The starting design was a 63-residue minibinder of two helices joined by a loop, modelled against a J domain-containing protein from Planctomycetota.

Target sequence, possibly a single domain of the protein: MTDDTSTPSQGDVPEDPFDLLGIEPQFDLDLEKMRARVRRRLASCHPDMCLDPVQQADATRMSARLNEARDLLENDERRANLLHARLGGPSARMDGSLPPDFLMEILDIRMRLEQAIENHDLVESSALKSWAMGERARLRSEVAAGLERMADGEDLGASVRGHLNIWRYIERMLSQLDSMVDESGESG

Starting binder sequence: SLEELFDELAETFRADNESMDKLEESRRDGRPSPSDREENEAAYRRFIEILLELMKAIKEARR

Backbone model:
Amino acid sequence: MTDDTSTPSQGDVPEDPFDLLGIEPQFDLDLEKMRARVRRRLASCHPDMCLDPVQQADATRMSARLNEARDLLENDERRANLLHARLGGPSARMDGSLPPDFLMEILDIRMRLEQAIENHDLVESSALKSWAMGERARLRSEVAAGLERMADGEDLGASVRGHLNIWRYIERMLSQLDSMVDESGESG
Amino acid sequence: SLEELFDELAETFRADNESMDKLEESRRDGRPSPSDREENEAAYRRFIEILLELMKAIKEARR
């Protein structure tokens, strides 16, 4: 039995990067193998390989989709969010809250950051960046373990969502700290 | 109230994430928009303002 309502030649392209690339969904991904597969796919669908304007347009759209999938899977945080959603976990739109224990920890950190910005304090900014990088590494490990347990059937969708929200905050903080380097006054 | 501030924090966090996604999409398309950058900066600023306001409220509740 089939209720296949549409079977366009190239319009039926999976949105999920793992499905698009035919790669097994997992957090511990061999990025070099993934990149190699993307390169092969890009070469075989490049617009220069097409004689027909319709085929050229389709190839351009597929190339964009392949590049987007590569970029998403190369990013640990984005890849973790994708896997969490595949396992039935709630999205950030459904649950954007930061866990209370984390909030208590970051209040002091945020106050220090505001003072470092005002004082142009490079030593303090470097210390805060080191702390955030440490948190990134810890969150990566905890989320990976949580995703593994979810894949084994444990009901951890909300718990992992909380860690993913923390991870997003840390990435934002790191981005802000990186932009502060231009205002440090470290001129030659 | 603290409950209202936690809800607002979650909402502003969501808005910041959505504005960042929009900004990344425009950069990938090679058509960055100054207004998208301004919206993203404003969204982040609102989130930080609510975070700092929550800090004050927690300190007051502990008195």

All structures and binding outcomes described here were computed, not measured.

On the binder's first helix, Phe6 and Leu9 rested on target Leu103, while Phe13 lay among target Gly96, Leu98, Asn165, Arg168 and Tyr169. Further along, binder Asp16 formed a salt bridge with target Arg172, Glu18 with Arg93, and Asp21 and Glu24 with Arg78. The second helix set Phe47, Leu51 and Met55 against a largely hydrophobic surface, and its Tyr44 hydrogen-bonded to target Arg110 and Gln176. Each trial altered the best design so far, called the working design.

## Trial 1: Arg14Thr

The Arg14Thr swap raised predicted affinity relative to the starting design. The arginine had lain against target Arg93 and hydrogen-bonded to its backbone, whereas threonine only grazed that loop. Lost contacts do not explain a gain, but removing a positive charge beside a target arginine may have eased repulsion. Thr14 was carried forward.

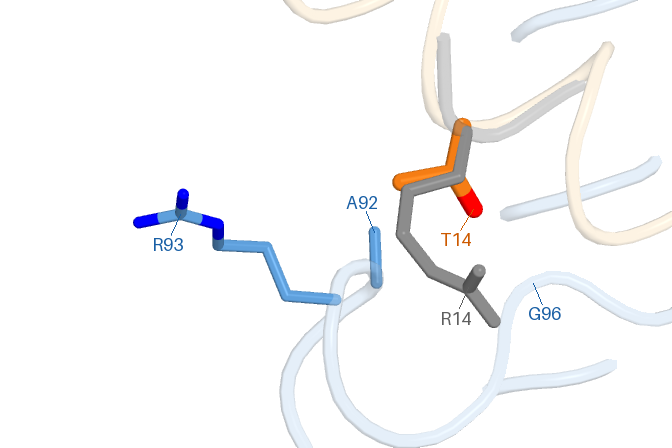
Arg14Thr beside target Ala92, Arg93 and Gly96, with the old side chain gray, the new one orange and target residues blue. Each close-up shows one of several predicted models, with close polar atoms joined by dashes; the text counts only contacts that most of the models share.

## Trial 2: Glu24Thr/Leu51Ala/Leu52Asp

By the model's reckoning, Glu24Thr/Leu51Ala/Leu52Asp bound far more weakly than the working design. Thr24 lost the salt bridge to target Arg78, and Ala51 gave up leucine's packing against target Arg110 and Tyr169. Asp52 paired with Arg110 but sat near the like-charged target Glu114. The pose shifted, no single swap could be blamed, and all were discarded.

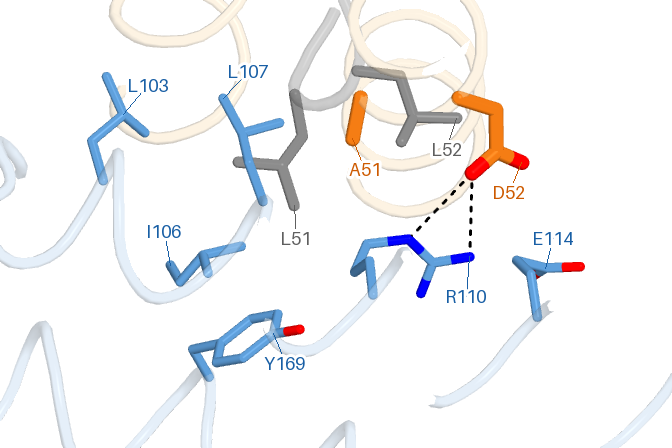
Leu51Ala/Leu52Asp with target Leu107, Arg110, Glu114 and Tyr169.

## Trial 3: Asp16Phe/Glu25Asp/Arg28Tyr

With Asp16Phe/Glu25Asp/Arg28Tyr, computed affinity was roughly retained. Binder Phe16 exchanged a salt bridge to target Arg172 for packing against Arg168, Tyr169 and Arg172. Tyr28 similarly traded a bridge to target Asp71 for contact with Glu68, while position 25 had no lasting partner either way. New packing may have offset the lost charge pairs, and the working design was unchanged.

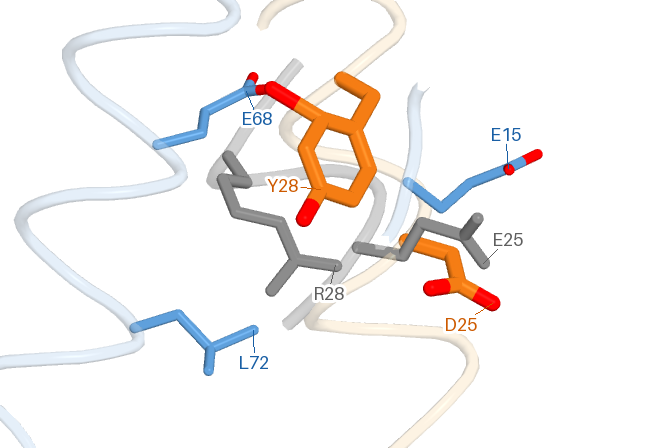
Arg28Tyr/Glu25Asp with target Glu15, Glu68 and Leu72, the old binder superposed on the new pose.

## Trial 4: Tyr44Asp/Ile48Glu

As for Tyr44Asp/Ile48Glu, the binder ended up binding worse in the prediction. Both acids formed salt bridges with target Arg110, and Asp44 also paired with Arg172. However, the tyrosine's hydrogen bonds and its packing against target Arg172 and Gln176 disappeared, and Glu48 approached the negative target Glu114. The new charge pairs apparently could not cover these costs, and neither swap was kept.

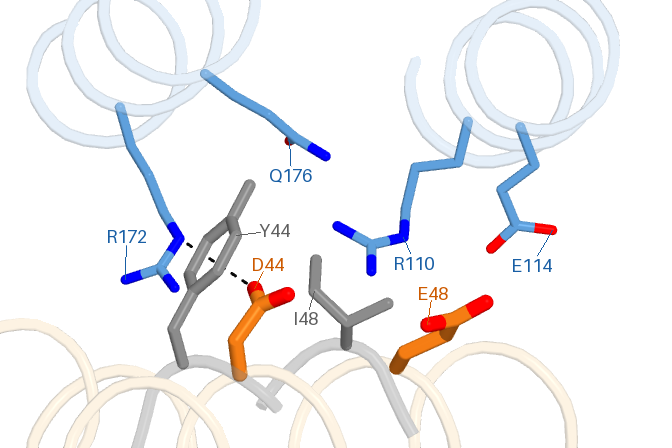
Tyr44Asp/Ile48Glu with target Arg110, Glu114, Arg172 and Gln176.

## Trial 5: Asp16Ile/Phe47Tyr/Met55Glu

The prediction marked Asp16Ile/Phe47Tyr/Met55Glu as probably a far worse binder, and it was dropped. No reliable pose emerged, leaving only the old contacts to interpret. The swaps removed the acid paired with target Arg172, added a hydroxyl to the ring against Leu98 and Tyr169, and put a charge where methionine had met Leu107. Burying polar groups on hydrophobic surface is costly and may have contributed.

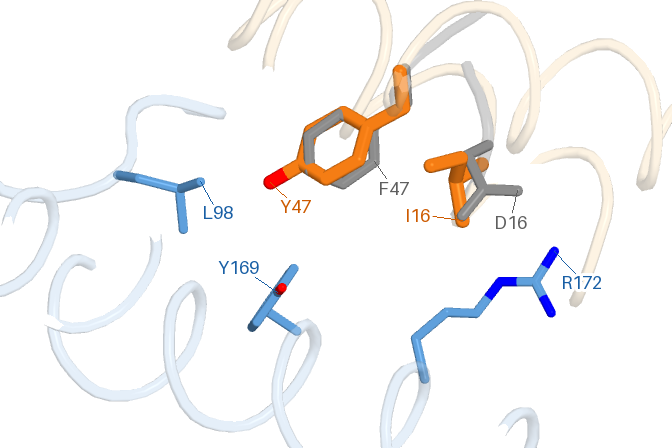
Phe47Tyr/Asp16Ile with target Leu98, Tyr169 and Arg172, the variant superposed on the earlier pose.

## Trial 6: Glu18Asp/Ile48Val/Leu54Ala

As a variant of the working design, Glu18Asp/Ile48Val/Leu54Ala was predicted to be about equally effective. Asp18 preserved the salt bridge to target Arg93, Val48 still leaned on target Arg110, and Leu54 had only brushed target Leu103. Shorter side chains seemed tolerable where the existing interactions survived, but they were not adopted.

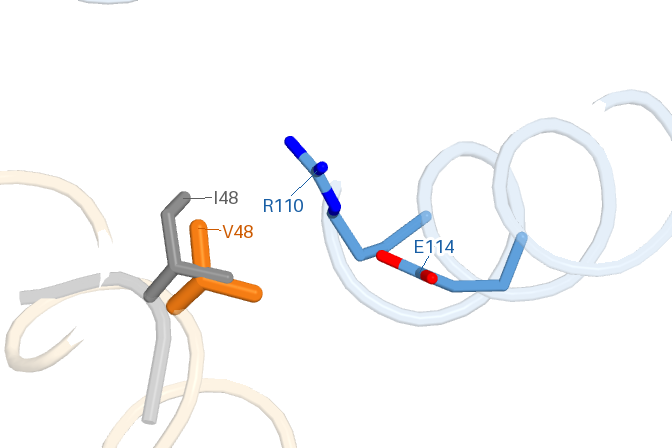
Ile48Val beside target Arg110 and Glu114.

## Trial 7: Glu18Ala

Glu18Ala lowered predicted affinity relative to the working design. Alanine could not form the salt bridge with target Arg93 and scarcely reached it. Together with the tolerated aspartate, this suggested that charge mattered more here than length. Glu18 stayed.

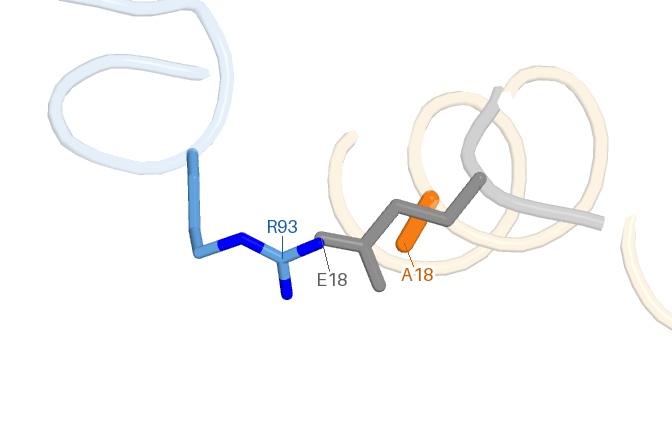
Glu18Ala beside target Arg93.

## Trial 8: Phe6Leu/Asp21Ser/Tyr44Met

The model judged Phe6Leu/Asp21Ser/Tyr44Met a much weaker binder and could not place it with confidence. The variant lacked the aromatic ring on target Leu103, the acid paired with Arg78, and the tyrosine that bonded to Arg110 and Gln176. Any of these losses could have mattered, and the set was rejected.

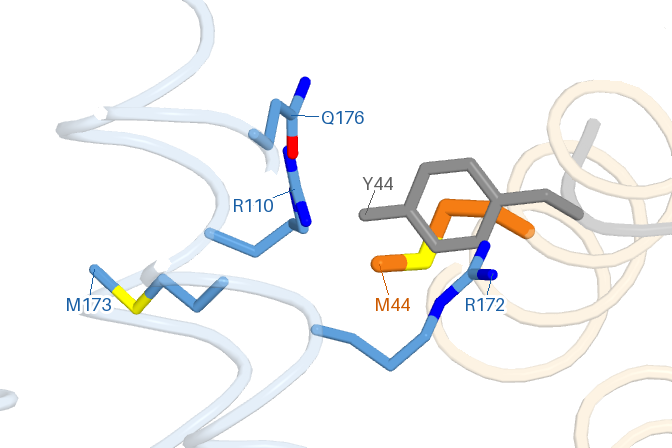
Tyr44Met with target Arg110, Arg172, Met173 and Gln176.

## Trial 9: Leu52Glu

With Leu52Glu, computed affinity diminished. Leucine had packed against target Glu114, whereas glutamate formed a salt bridge with target Arg110, and binder Leu51 moved its contact from Arg110 to Ile106. As with aspartate here, the new bridge brought no overall benefit, perhaps because an acid suited the neighbourhood of Glu114 poorly. Leu52 was retained.

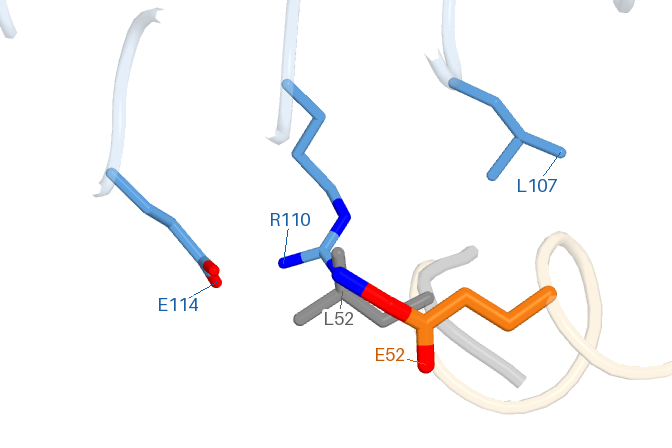
Leu52Glu with target Leu107, Arg110 and Glu114.

## Trial 10: Phe13Asp

Phe13Asp left the design binding worse in the model. The ring had filled a site between the target loop bearing Leu98 and the helix bearing Asn165, Arg168 and Tyr169. Aspartate merely skimmed target Gly96 and Ser97, the pose shifted, and binder Glu18 lost its bridge to Arg93. The site appeared to need hydrophobic bulk, and Phe13 remained.

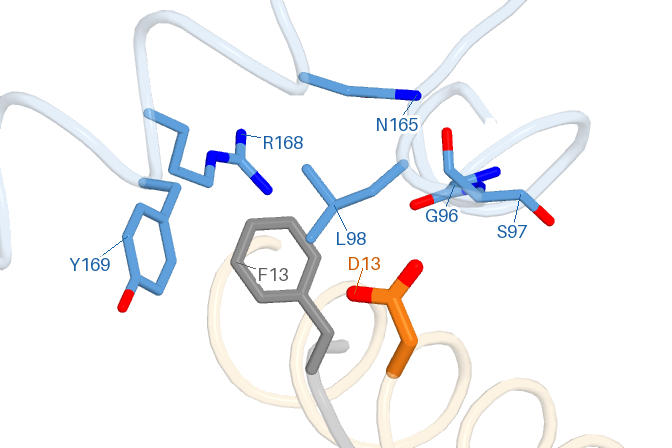
Phe13Asp with target Gly96, Ser97, Leu98, Asn165, Arg168 and Tyr169.

## Trial 11: Thr14Ser/Glu24Tyr

Thr14Ser/Glu24Tyr was, by prediction, probably a worse binder. Serine, like threonine, made only glancing contact with the target loop. Tyr24 lay against target Arg78 but could not reproduce glutamate's salt bridge, the likelier cost, although the swaps were not separated. Neither was carried forward.

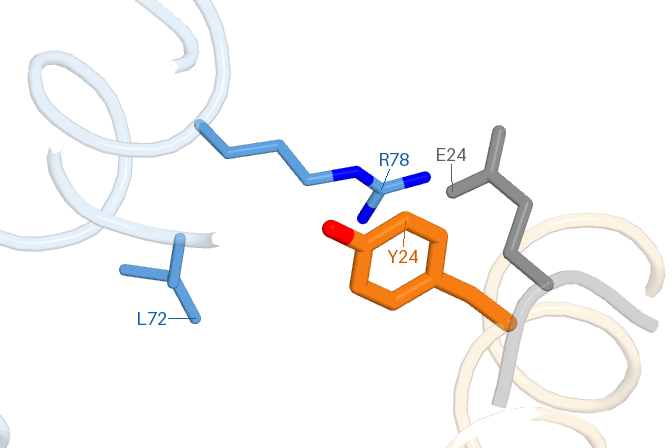
Glu24Tyr beside target Leu72 and Arg78.

## Trial 12: Asn17Tyr/Glu24Asp/Arg28Phe

As a variant of the working design, Asn17Tyr/Glu24Asp/Arg28Phe was a stronger predicted binder. Where Asn17 had simply rested on target Arg168, tyrosine also reached Ala92 and Asn165 and hydrogen-bonded to Asn81 and Arg161. Asp24 kept the bridge to target Arg78 and touched Leu72, though it lay near the like-charged Glu68.

Phe28 gave up arginine's bridge to target Asp71 and settled among target Glu15, Asp16, Pro17, Leu20, Arg65, Ala69 and Leu72, a partly hydrophobic patch that tyrosine had not occupied in trial 3. The broader aromatic packing plausibly helped, but no swap could be credited alone. All three entered the working design.

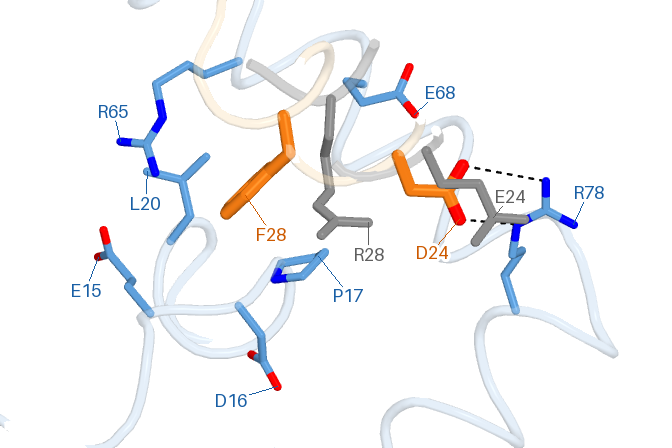
Arg28Phe/Glu24Asp with target Pro17, Leu20, Arg65, Glu68 and Arg78, the old binder superposed on the new pose.

## Trial 13: Leu9Trp/Met20Asp

Leu9Trp/Met20Asp sharply lowered predicted affinity and yielded no dependable pose. Leu9 had packed against target Leu103, and Met20 against target Arg78. Tryptophan may have been too bulky, or aspartate too short and polar to replace methionine despite the nearby positive charge. Both were discarded.

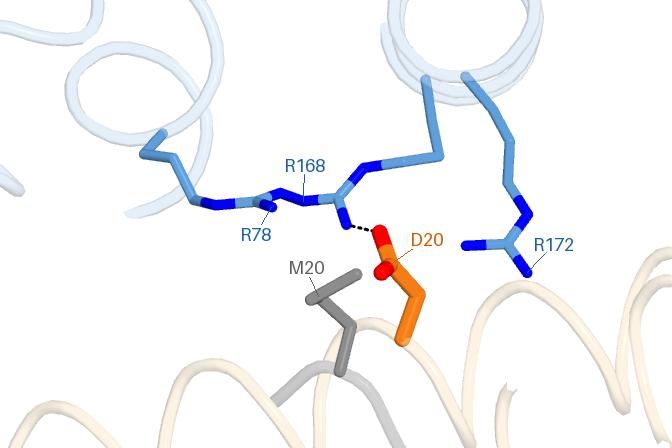
Met20Asp with target Arg78, Arg168 and Arg172.

## Trial 14: Asp7Ala/Ala10Gln

By the model's estimate, Asp7Ala/Ala10Gln bound more strongly than the working design. Ala10 had hardly reached target Gly96, but the longer glutamine lay against Ser97 and hydrogen-bonded to the backbone of Leu98. Elsewhere, binder Asp21 gained bonds to target Arg78 and Asn81, and Asp29 to Arg61. Position 7 made no persistent contact, so Gln10 was the likelier contributor, although alanine may have stabilized the helix. Both swaps were kept.

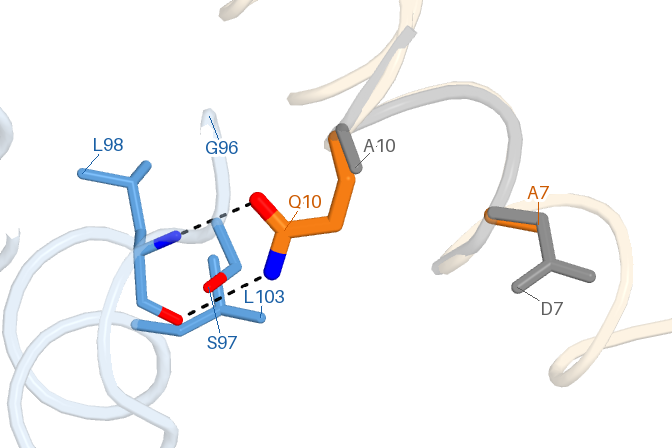
Ala10Gln/Asp7Ala with target Gly96, Ser97, Leu98 and Leu103.

## Trial 15: Arg27Lys/Lys59Arg

With Arg27Lys/Lys59Arg, expected affinity diminished. Lys27 preserved the contact with target Glu68, and Arg59 packed against target Met111, which lysine had only grazed. These local contacts did not explain the decline, but binder Gln10 and Asp21 lost their newly gained bonds, which may have mattered. The pair was not adopted.

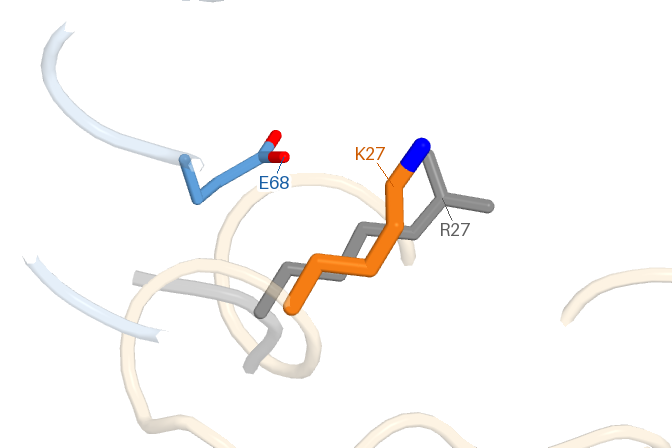
Arg27Lys beside target Glu68.

## Trial 16: Phe13Pro/Asp16Lys

As for Phe13Pro/Asp16Lys, modelled binding ended up far worse, with no credible pose. Proline removed the ring lying against target Leu98, Asn165 and Arg168 and probably disrupted the first helix. Lysine put a positive charge where binder Asp16 had paired with target Arg172. Either could have been damaging, and neither was kept.

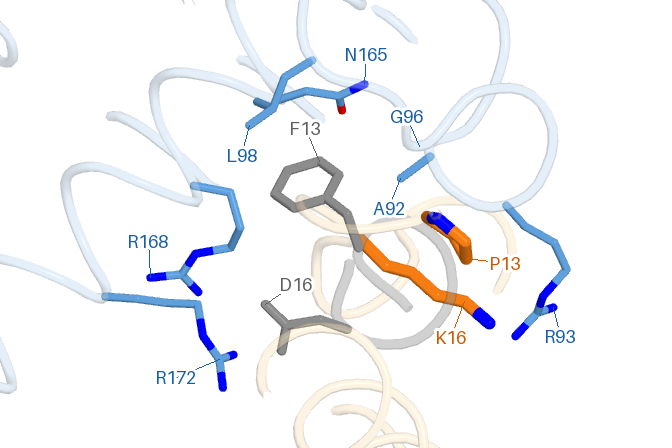
Phe13Pro/Asp16Lys with target Leu98, Asn165, Arg168 and Arg172.

## Trial 17: Gly30Glu

The prediction marked Gly30Glu as probably a much worse binder. This loop glycine had lightly touched target Arg61, Ala64 and Arg65, and glutamate found no stable partner. Binder Gln10 also lost its hydrogen bond to target Leu98. The contacts hardly accounted for so large a decline; glycine may have permitted a backbone turn unfavorable to glutamate. Gly30 stayed.

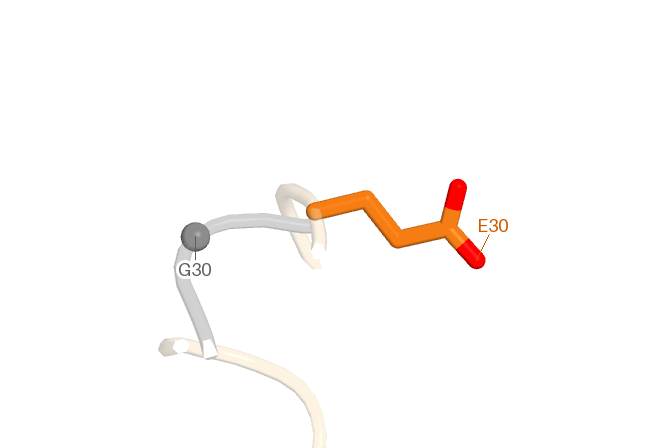
Gly30Glu, with the old binder superposed on the new pose.

## The resulting design

The best design overall came from trial 14 and carried Asp7Ala/Ala10Gln/Arg14Thr/Asn17Tyr/Glu24Asp/Arg28Phe. It was predicted to bind far better than the start, with a confidently modelled interface.

Final binder sequence: SLEELFAELQETFTADYESMDKLDESRFDGRPSPSDREENEAAYRRFIEILLELMKAIKEARR

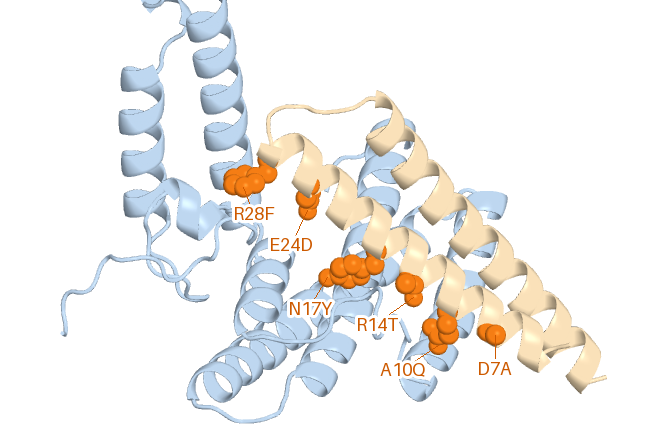
The final complex, with the target pale blue, the binder pale orange and side chains differing from the start as orange spheres.

Against this target, the predictions favored a hydrophobic core, with binder Phe13 and Phe47 around target Leu98, Phe6 and Leu9 on Leu103, and Leu51 and Met55 along Leu107. Around it, they favored acids at binder positions 18, 21 and 24, facing target Arg93 and Arg78, and tyrosine at 44 against Arg172. Binder Asp16 also paired with Arg172, although phenylalanine was tolerated there in one combination. Threonine was preferred to arginine at 14. Further predicted gains came with glutamine at 10, reaching the target backbone, and aromatic rings at 17 and 28, though each was tested only alongside other swaps.

The predictions disfavored an acid at binder position 13 or 52, loss of the acid at 18, and glutamate in place of the loop glycine at 30. Combinations that put acids at 20, 44, 48 or 55 also fared poorly. Even on this arginine-rich surface, they favored keeping established packing over trading it for new salt bridges.